Side-chain substitutions in a minibinder against ribosomal protein L7Ae

The site on archaeal 50S ribosomal protein L7Ae poses a problem of mixed chemistry. Its helices present acidic and basic side chains close to a histidine and several aliphatic residues, so a binder must cover nonpolar surface while accommodating charges of both signs. The starting design is a 69-residue helical minibinder. All structures and effects described here are computational predictions, and binding has not been measured.

Target sequence: MSAAHVRFETPADLNDQTYEMIKLVRESGRIKKGSNEVTKSAERGQAKMVIMAEDVNPPELLAHIPLICEEKGIPYAYVTSQQYLAAESGLPDGSRTASIAIIEVGSSANEAFAEIVANVEKLKA

Starting binder sequence: QSLLDRLSPRGQRLYLRLLRVFARRLRENEGGDDAADERDFARFQAATILLAHGEEDEAERFLRELEAQ

Predicted structure:
Amino acid sequence: MSAAHVRFETPADLNDQTYEMIKLVRESGRIKKGSNEVTKSAERGQAKMVIMAEDVNPPELLAHIPLICEEKGIPYAYVTSQQYLAAESGLPDGSRTASIAIIEVGSSANEAFAEIVANVEKLKA
Amino acid sequence: QSLLDRLSPRGQRLYLRLLRVFARRLRENEGGDDAADERDFARFQAATILLAHGEEDEAERFLRELEAQ
């Protein structure tokens, strides 16, 4: 059974590509971190994509995010680990984050972002 | 299994109502006080966890408090 917030299975290569895309967004874009900030930016139409960690416990804490994203037309993706998501997002060593929102993609991440969007849309079908 | 699919019919109605009320309040507070958003989010998370554990009466109390503001 999938976790309460996970809507589709993410292949390992897509997971790795998603971590790499996040690094590129950090170079010239903008990321918000944490469930409250992600939820607000999604509901207010500011988020271009939302990324959630699969290992959130309890998973019900993020159950609303896919629903909001579907309503707002926001792409969403998953990565395996709160620790890795925090590290790739630029949080201090030892940090964990359940989710992030890409607010601005940035010029260095445009191609990677578009590829992730296309791949997650295929998984939703 | 999604949270919504796990809930009883009453729990589903409460959760959808909770989502709607919370979304409305976030929109109404756009550009406003971050502390108010944080309080609303904490109530939303508490109600969500209560619903996940089948505590429908207690979750409805949190929902009504959110609606009354």
């Amino acid at each position: 059974m999938s976790a309460a917030h996970v809507r589709f299975e993410t292949p390992a290569d897509l997971n790795d590509q998603t971590y790499e895309m996040i690094k590129l967004v950090r170079e010239s874009g903008r990321i918000k971190k944490g469930s409250n900030e992600v939820t607000k930016s999604a509901e207010r139409g500011q988020a271009k994509m939302v990324i959630m960690a699969e290992d959130v416990n309890p998973p019900e804490l993020l159950a609303h995010i896919p629903l909001i994203c579907e309503e707002k037309g926001i792409p969403y993706a998953y990565v395996t680990s709160q620790q890795y998501l925090a590290a790739e997002s630029g949080l201090p060593d030892g940090s964990r984050t359940a989710s992030i929102a890409i607010i601005e993609v940035g010029s260095s991440a445009n191609e990677a972002f578009a590829e992730i969007v296309a791949n997650v849309e295929k998984l939703k079908a | 299994q999604s949270l919504l699919d796990r809930l009883s019919p009453r729990g589903q109605r409460l959760y959808l109502r909770l989502l709607r009320v919370f979304a409305r309040r976030l929109r109404e507070n756009e550009g406003g006080d971050d502390a108010a958003d944080e309080r609303d989010f904490a109530r939303f998370q508490a109600a969500t966890i209560l619903l996940a554990h089948g505590e429908e009466d207690e979750a409805e109390r949190f929902l009504r408090e959110l609606e009354a503001q």

In the starting model, the binder's N-terminal loop lies near target E60 and A63. Helix 1 runs past target H64, T39 and E43, while helix 2 meets target N36, K40, R44, L61 and H64. Each round is compared with the reference, the best design so far, which is initially the starting design. Substituted positions always belong to the binder.

Round 1 combines L to V at position 19, E to F at position 38 and F to L at position 44, and is predicted to be neutral. V19 keeps the contact with target H64 and adds target L67, while L44 still rests on the histidine. F38 finds no stable partner, where the glutamate only grazed target N36. Smaller nonpolar residues appear able to cover H64 in this combination, but the reference is unchanged.

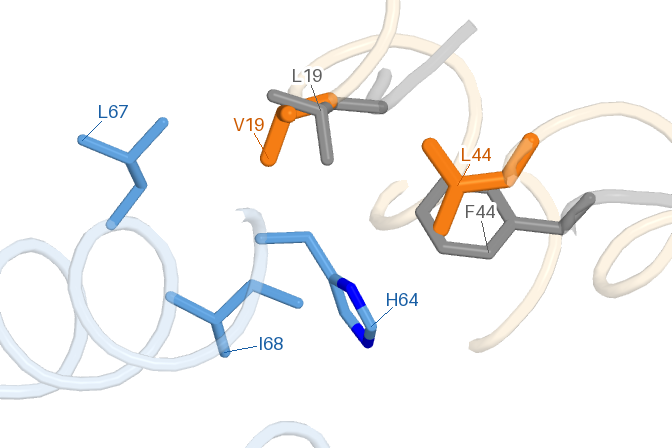
L to V at position 19 and F to L at position 44 are shown near target H64, L67 and I68, with old side chains in gray, new ones in orange and target residues in blue. In every panel, a dashed line is a polar contact in that particular model; the text follows the consensus of the predictions, so the two can differ.

Round 2 introduces E to Y at position 30, F to E at position 41 and F to E at position 44. The variant is expected to be a much weaker binder and is dropped. It has no reliably modelled binding orientation, so its contacts cannot be read. In the reference, E30 lies against target R44, F41 covers target S35, N36 and T39, and F44 covers target H64. Replacing both rings with carboxylates, which are costly to remove from water, is a plausible cause.

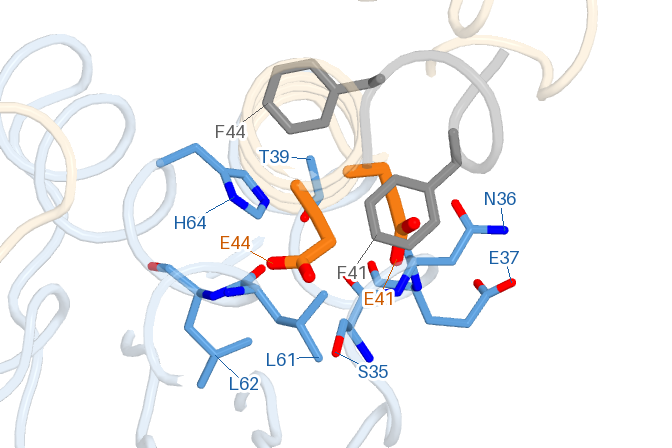
F to E at positions 41 and 44 is shown near target N36, T39, L61 and H64, with the variant laid onto the earlier design's pose.

In round 3, L to Y at position 4, E to D at position 30 and E to N at position 55 are together predicted to be deleterious. D30 retains contact with target R44 and adds a salt bridge to it. Positions 4 and 55 have no lasting target contact before or after. The contacts do not explain the decline, and the reference stands.

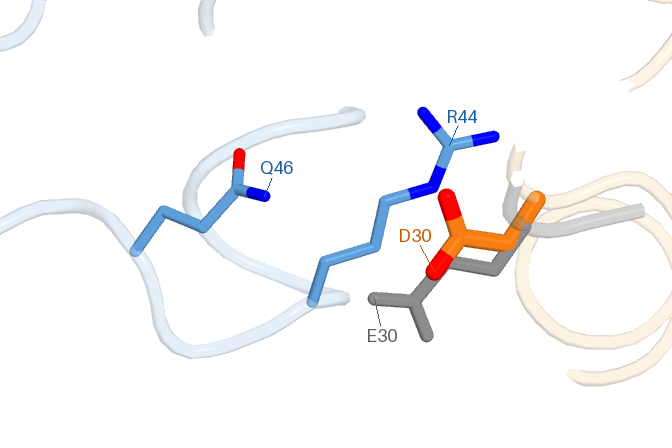
E to D at position 30 is shown beside target R44 and Q46.

Round 4, with S to N at position 2, E to L at position 38 and I to V at position 49, gives what is expected to be a weaker binder. N2 and L38 only skim the target, like the residues they replace. I49 sits against target L61, whereas valine, shorter by a carbon, hardly reaches it. That loosened hydrophobic contact may account for the result, and the set is discarded.

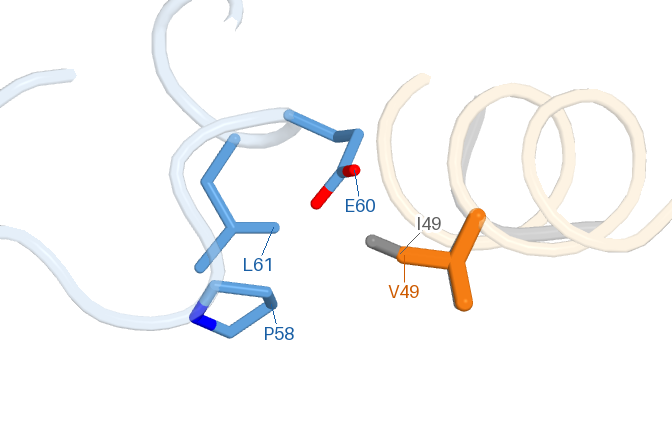
I to V at position 49 is shown with target P58, E60 and L61.

Round 5 makes the substitutions F to Y at position 22, R to Y at position 27 and D to Y at position 37, and is predicted to be strongly deleterious. Y22 still meets target T39, but Y27 gives up the arginine's salt bridge to target E43. Y37 trades salt bridges with target K40 and R44 for a hydrogen bond to the backbone of target N36, and binder D34 also loses its pairing with K40. The combined loss of charge pairs is a likely cost. None of the tyrosines is kept.

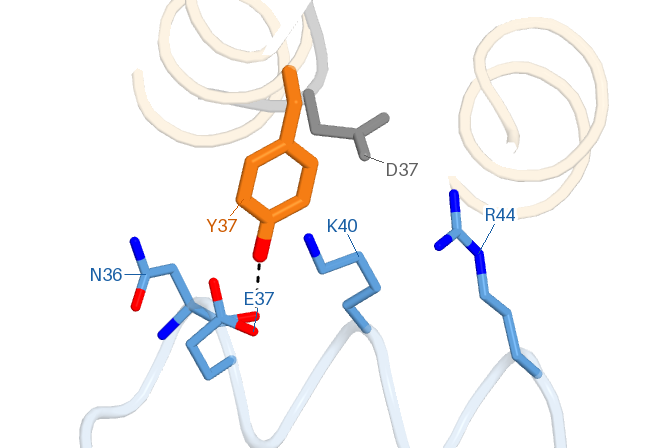
D to Y at position 37 is shown among target N36, E37, K40 and R44.

Round 6 tests F to M at position 41 alone, with a neutral predicted effect. The methionine keeps contact with target N36 and T39 and reaches K40 in place of S35. A flexible nonpolar chain can apparently stand in for the ring, although the reference retains F41.

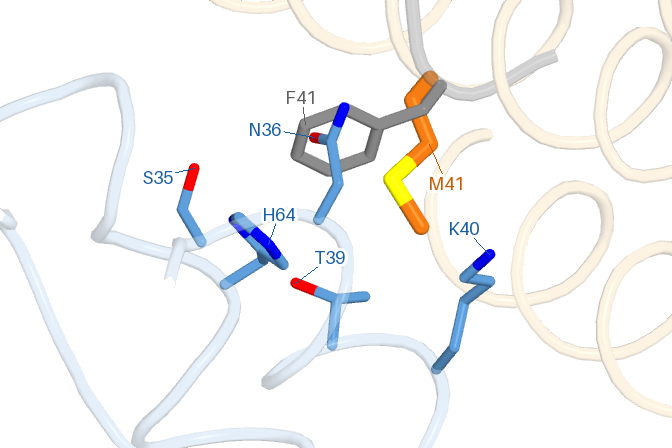
F to M at position 41 is shown against target S35, N36, T39 and K40.

In round 7, L to E at position 4 is predicted to be beneficial. The leucine, in the N-terminal loop, has no persistent target contact. The glutamate forms a salt bridge with target R7 and also lies against target L67, suggesting that its length and negative charge both suit this edge of the site. As the only substitution, it can be credited with the gain, and the variant becomes the reference.

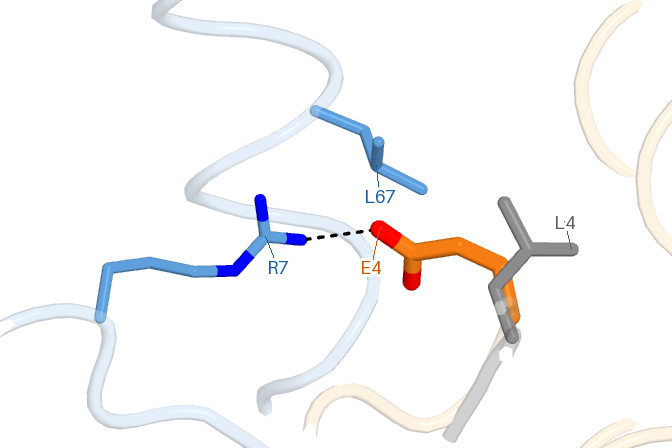
L to E at position 4 is shown with target R7 and L67.

Round 8 joins L to I at position 26, E to A at position 38 and F to V at position 44. A much weaker binder is expected, and the set is not retained. I26 preserves the leucine's contacts with target K40, E43 and R44, and position 38 remains peripheral. V44, however, no longer reaches target H64, and binder F41 slips off target T39. Since leucine at position 44 maintains the histidine contact in round 1, valine may simply be too short.

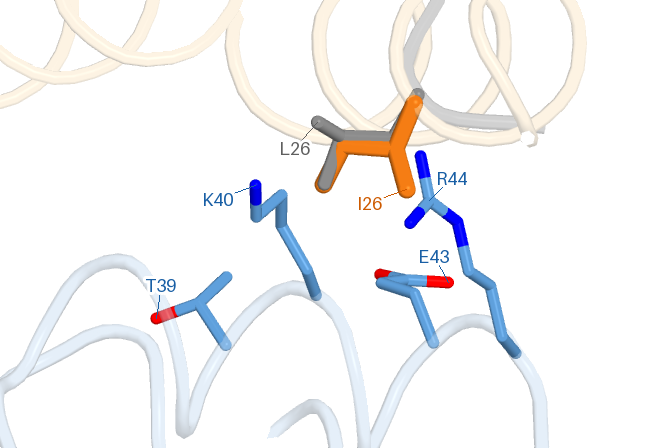
L to I at position 26 is shown beside target T39, K40, E43 and R44.

Round 9 comprises Y to M at position 15, L to Y at position 26 and F to N at position 41, and is predicted to be highly deleterious. The model cannot place this variant on the target with confidence, and the reference is kept. Y15 contacts the target only lightly in the reference, but L26 fits against target K40 and E43, and F41 covers target S35, N36 and T39. Crowding at position 26 or polarity at position 41 could be responsible.

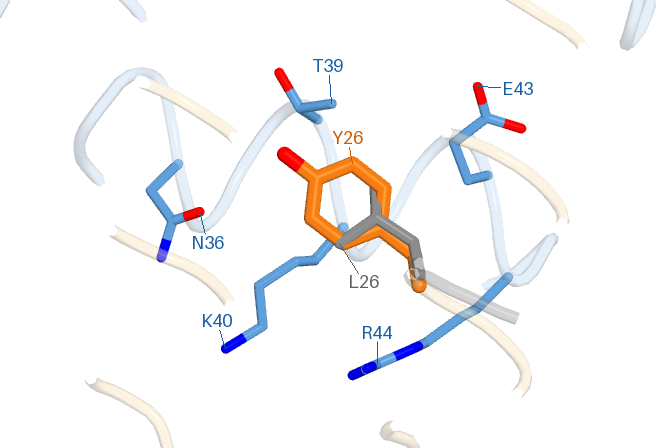
L to Y at position 26 is shown near target K40, E43 and R44.

Round 10 brings L to F at position 3, A to K at position 23 and E to A at position 30, and the result is expected to be a stronger binder. F3 keeps the leucine's contacts with target E60 and A63 and adds a backbone hydrogen bond to target A4. Where A23 meets only target E43, the longer lysine also crosses target I68 and forms a salt bridge with target E71. A30 still touches target R44. These gains seem to outweigh the lost salt bridge between binder R6 and target E60, though their individual shares are unknown. All three substitutions enter the reference.

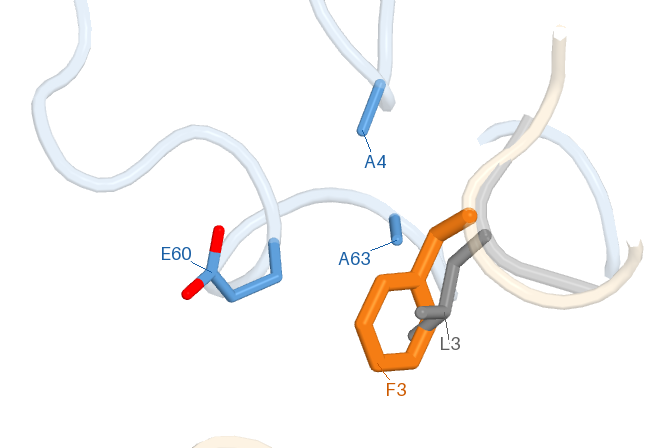
L to F at position 3 is shown with target A4, E60 and A63.

In round 11, F to W at position 3 is predicted to be strongly deleterious. The indole contacts target A4, E60 and A63, but the backbone hydrogen bond to A4 disappears. Binder R6 also leaves target A4, and binder L19 leaves target H64. The larger ring probably displaces the loop and disturbs the fit further along, so F3 stays.

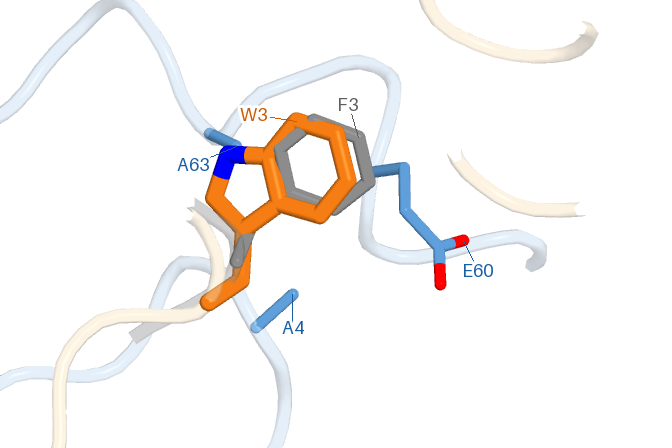
F to W at position 3 is shown against target A4, E60 and A63.

Round 12 applies D to A at position 34, F to L at position 41 and F to W at position 44, a combination predicted to be neutral. A34 loses the salt bridge to target K40, as does the unchanged binder D37. L41 contacts target N36, T39 and K40, while W44 adds a hydrogen bond to its contact with target H64. Gains and losses may cancel, and the reference is unaltered.

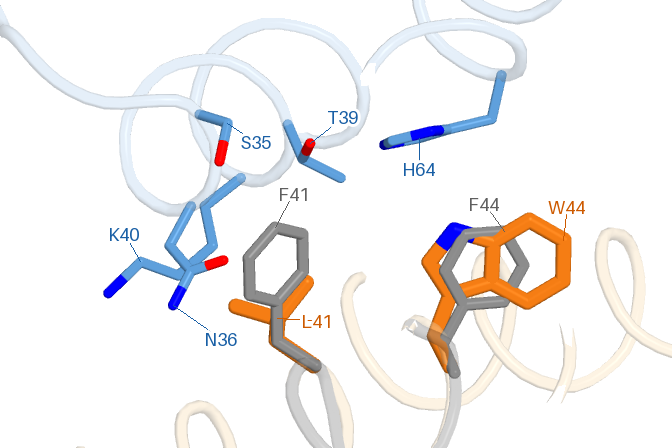
F to L at position 41 and F to W at position 44 are shown near target N36, T39, K40 and H64.

Round 13 isolates D to Y at position 37, and the predicted effect is neutral. The tyrosine again exchanges salt bridges with target K40 and R44 for contact with target N36 and a hydrogen bond to its backbone, while still lying against K40. D37 is retained, but its charge appears dispensable in this reference. The decline in round 5 may therefore owe more to position 22 or 27, or to the combination.

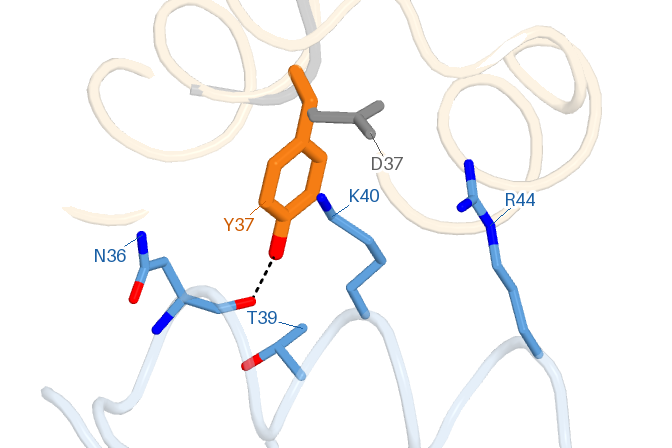
D to Y at position 37 is shown with target N36, T39, K40 and R44.

With L to M at position 19, D to N at position 37 and E to K at position 38, the round 14 variant is expected to be a weaker binder. M19 extends the leucine's contacts from target H64 and L67 to I68. N37 hydrogen-bonds to target N36 but forms no salt bridges, binder D34 loses its bridge to target K40, and K38 remains marginal. Removing two acids and adding a lysine near target K40 and R44 may be electrostatically unfavorable. The set is not carried forward.

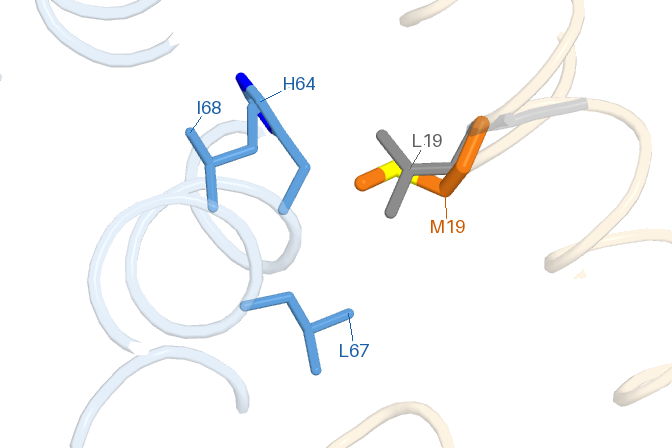
L to M at position 19 is shown beside target H64, L67 and I68.

Round 15 combines L to F at position 19, A to M at position 30 and F to W at position 44, and is predicted to be markedly deleterious. F19 adds target I68 to the leucine's contacts, M30 stays on target R44, and W44 again hydrogen-bonds to target H64. However, binder Y15 loses its hydrogen bond to the H64 backbone, and binder K23 is no longer against target I68. Because W44 is tolerated in round 12, crowding from F19, alone or with W44, is a reasonable inference. The reference holds.

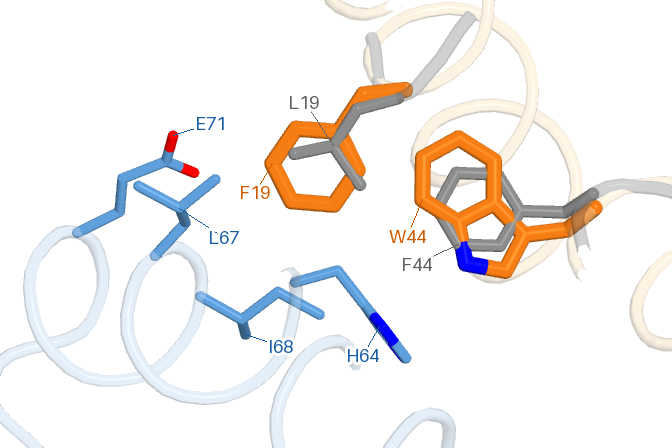
L to F at position 19 and F to W at position 44 are shown around target H64, L67, I68 and E71.

Round 16 introduces S to P at position 2, F to I at position 41 and Q to D at position 45, together predicted to be beneficial. P2 settles against target R7, which the serine only brushes, and may stiffen the loop. I41 contacts target N36 and K40 instead of S35 and N36, and D45 stays against target L61 as the glutamine does. Binder F3 gains side-chain contact with target A4, and binder N29 gains a backbone hydrogen bond with target R44, although binder D34 and D37 lose their bridges to K40. No single cause can be assigned, and the whole set joins the reference.

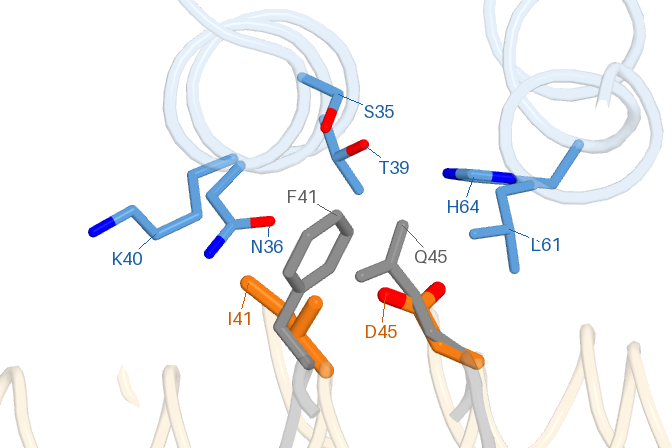
F to I at position 41 and Q to D at position 45 are shown near target N36, K40, L61 and H64.

In round 17, F to L at position 22 is predicted to be neutral. The leucine loses the ring's contact with target T39, but binder I41 now touches that threonine, binder L19 reaches target I68, and binder D34 pairs again with target K40. These adjustments may compensate for the smaller side chain. The reference keeps F22.

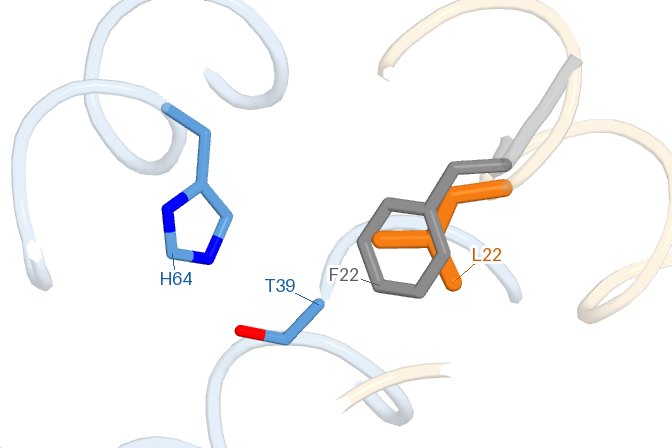
F to L at position 22 is shown with target T39 and H64.

The best design overall is the round 16 variant, which carries P2, F3, E4, K23, A30, I41 and D45. Its interface is modelled with confidence, and it is expected to be a much stronger binder than the starting design.

Final binder sequence: QPFEDRLSPRGQRLYLRLLRVFKRRLRENAGGDDAADERDIARFDAATILLAHGEEDEAERFLRELEAQ

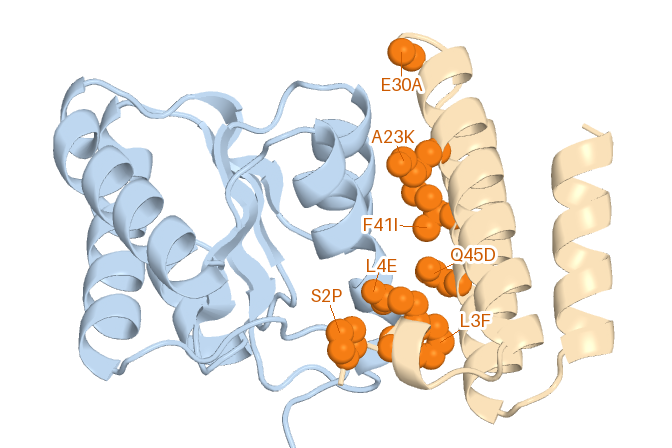
The whole final complex is shown with the target in pale blue, the binder in pale orange and the side chains that differ from the start as orange spheres.

The predictions favor a binder whose N-terminal loop fits closely against the target. The clearest preferences are glutamate at position 4, paired with target R7, and phenylalanine rather than tryptophan at position 3, against target A4, E60 and A63. Proline at position 2 is favored as part of a set.

Across the helices, the predictions favor nonpolar side chains of suitable size: leucine at position 19 and phenylalanine at position 44 around target H64, leucine at position 26 against target E43, and isoleucine at position 49 against target L61. Position 41 accepts several nonpolar shapes near target N36 and K40. The best model also places K23 and R27 opposite target E71 and E43, and keeps acids facing target K40 and R44, although D37 is individually replaceable. On the less certain evidence of combined substitutions, the features to avoid are polar residues at position 41, glutamate at position 44, valine at position 44 or 49, aromatic bulk at position 19 or 26, and a shift toward positive charge at positions 37 and 38.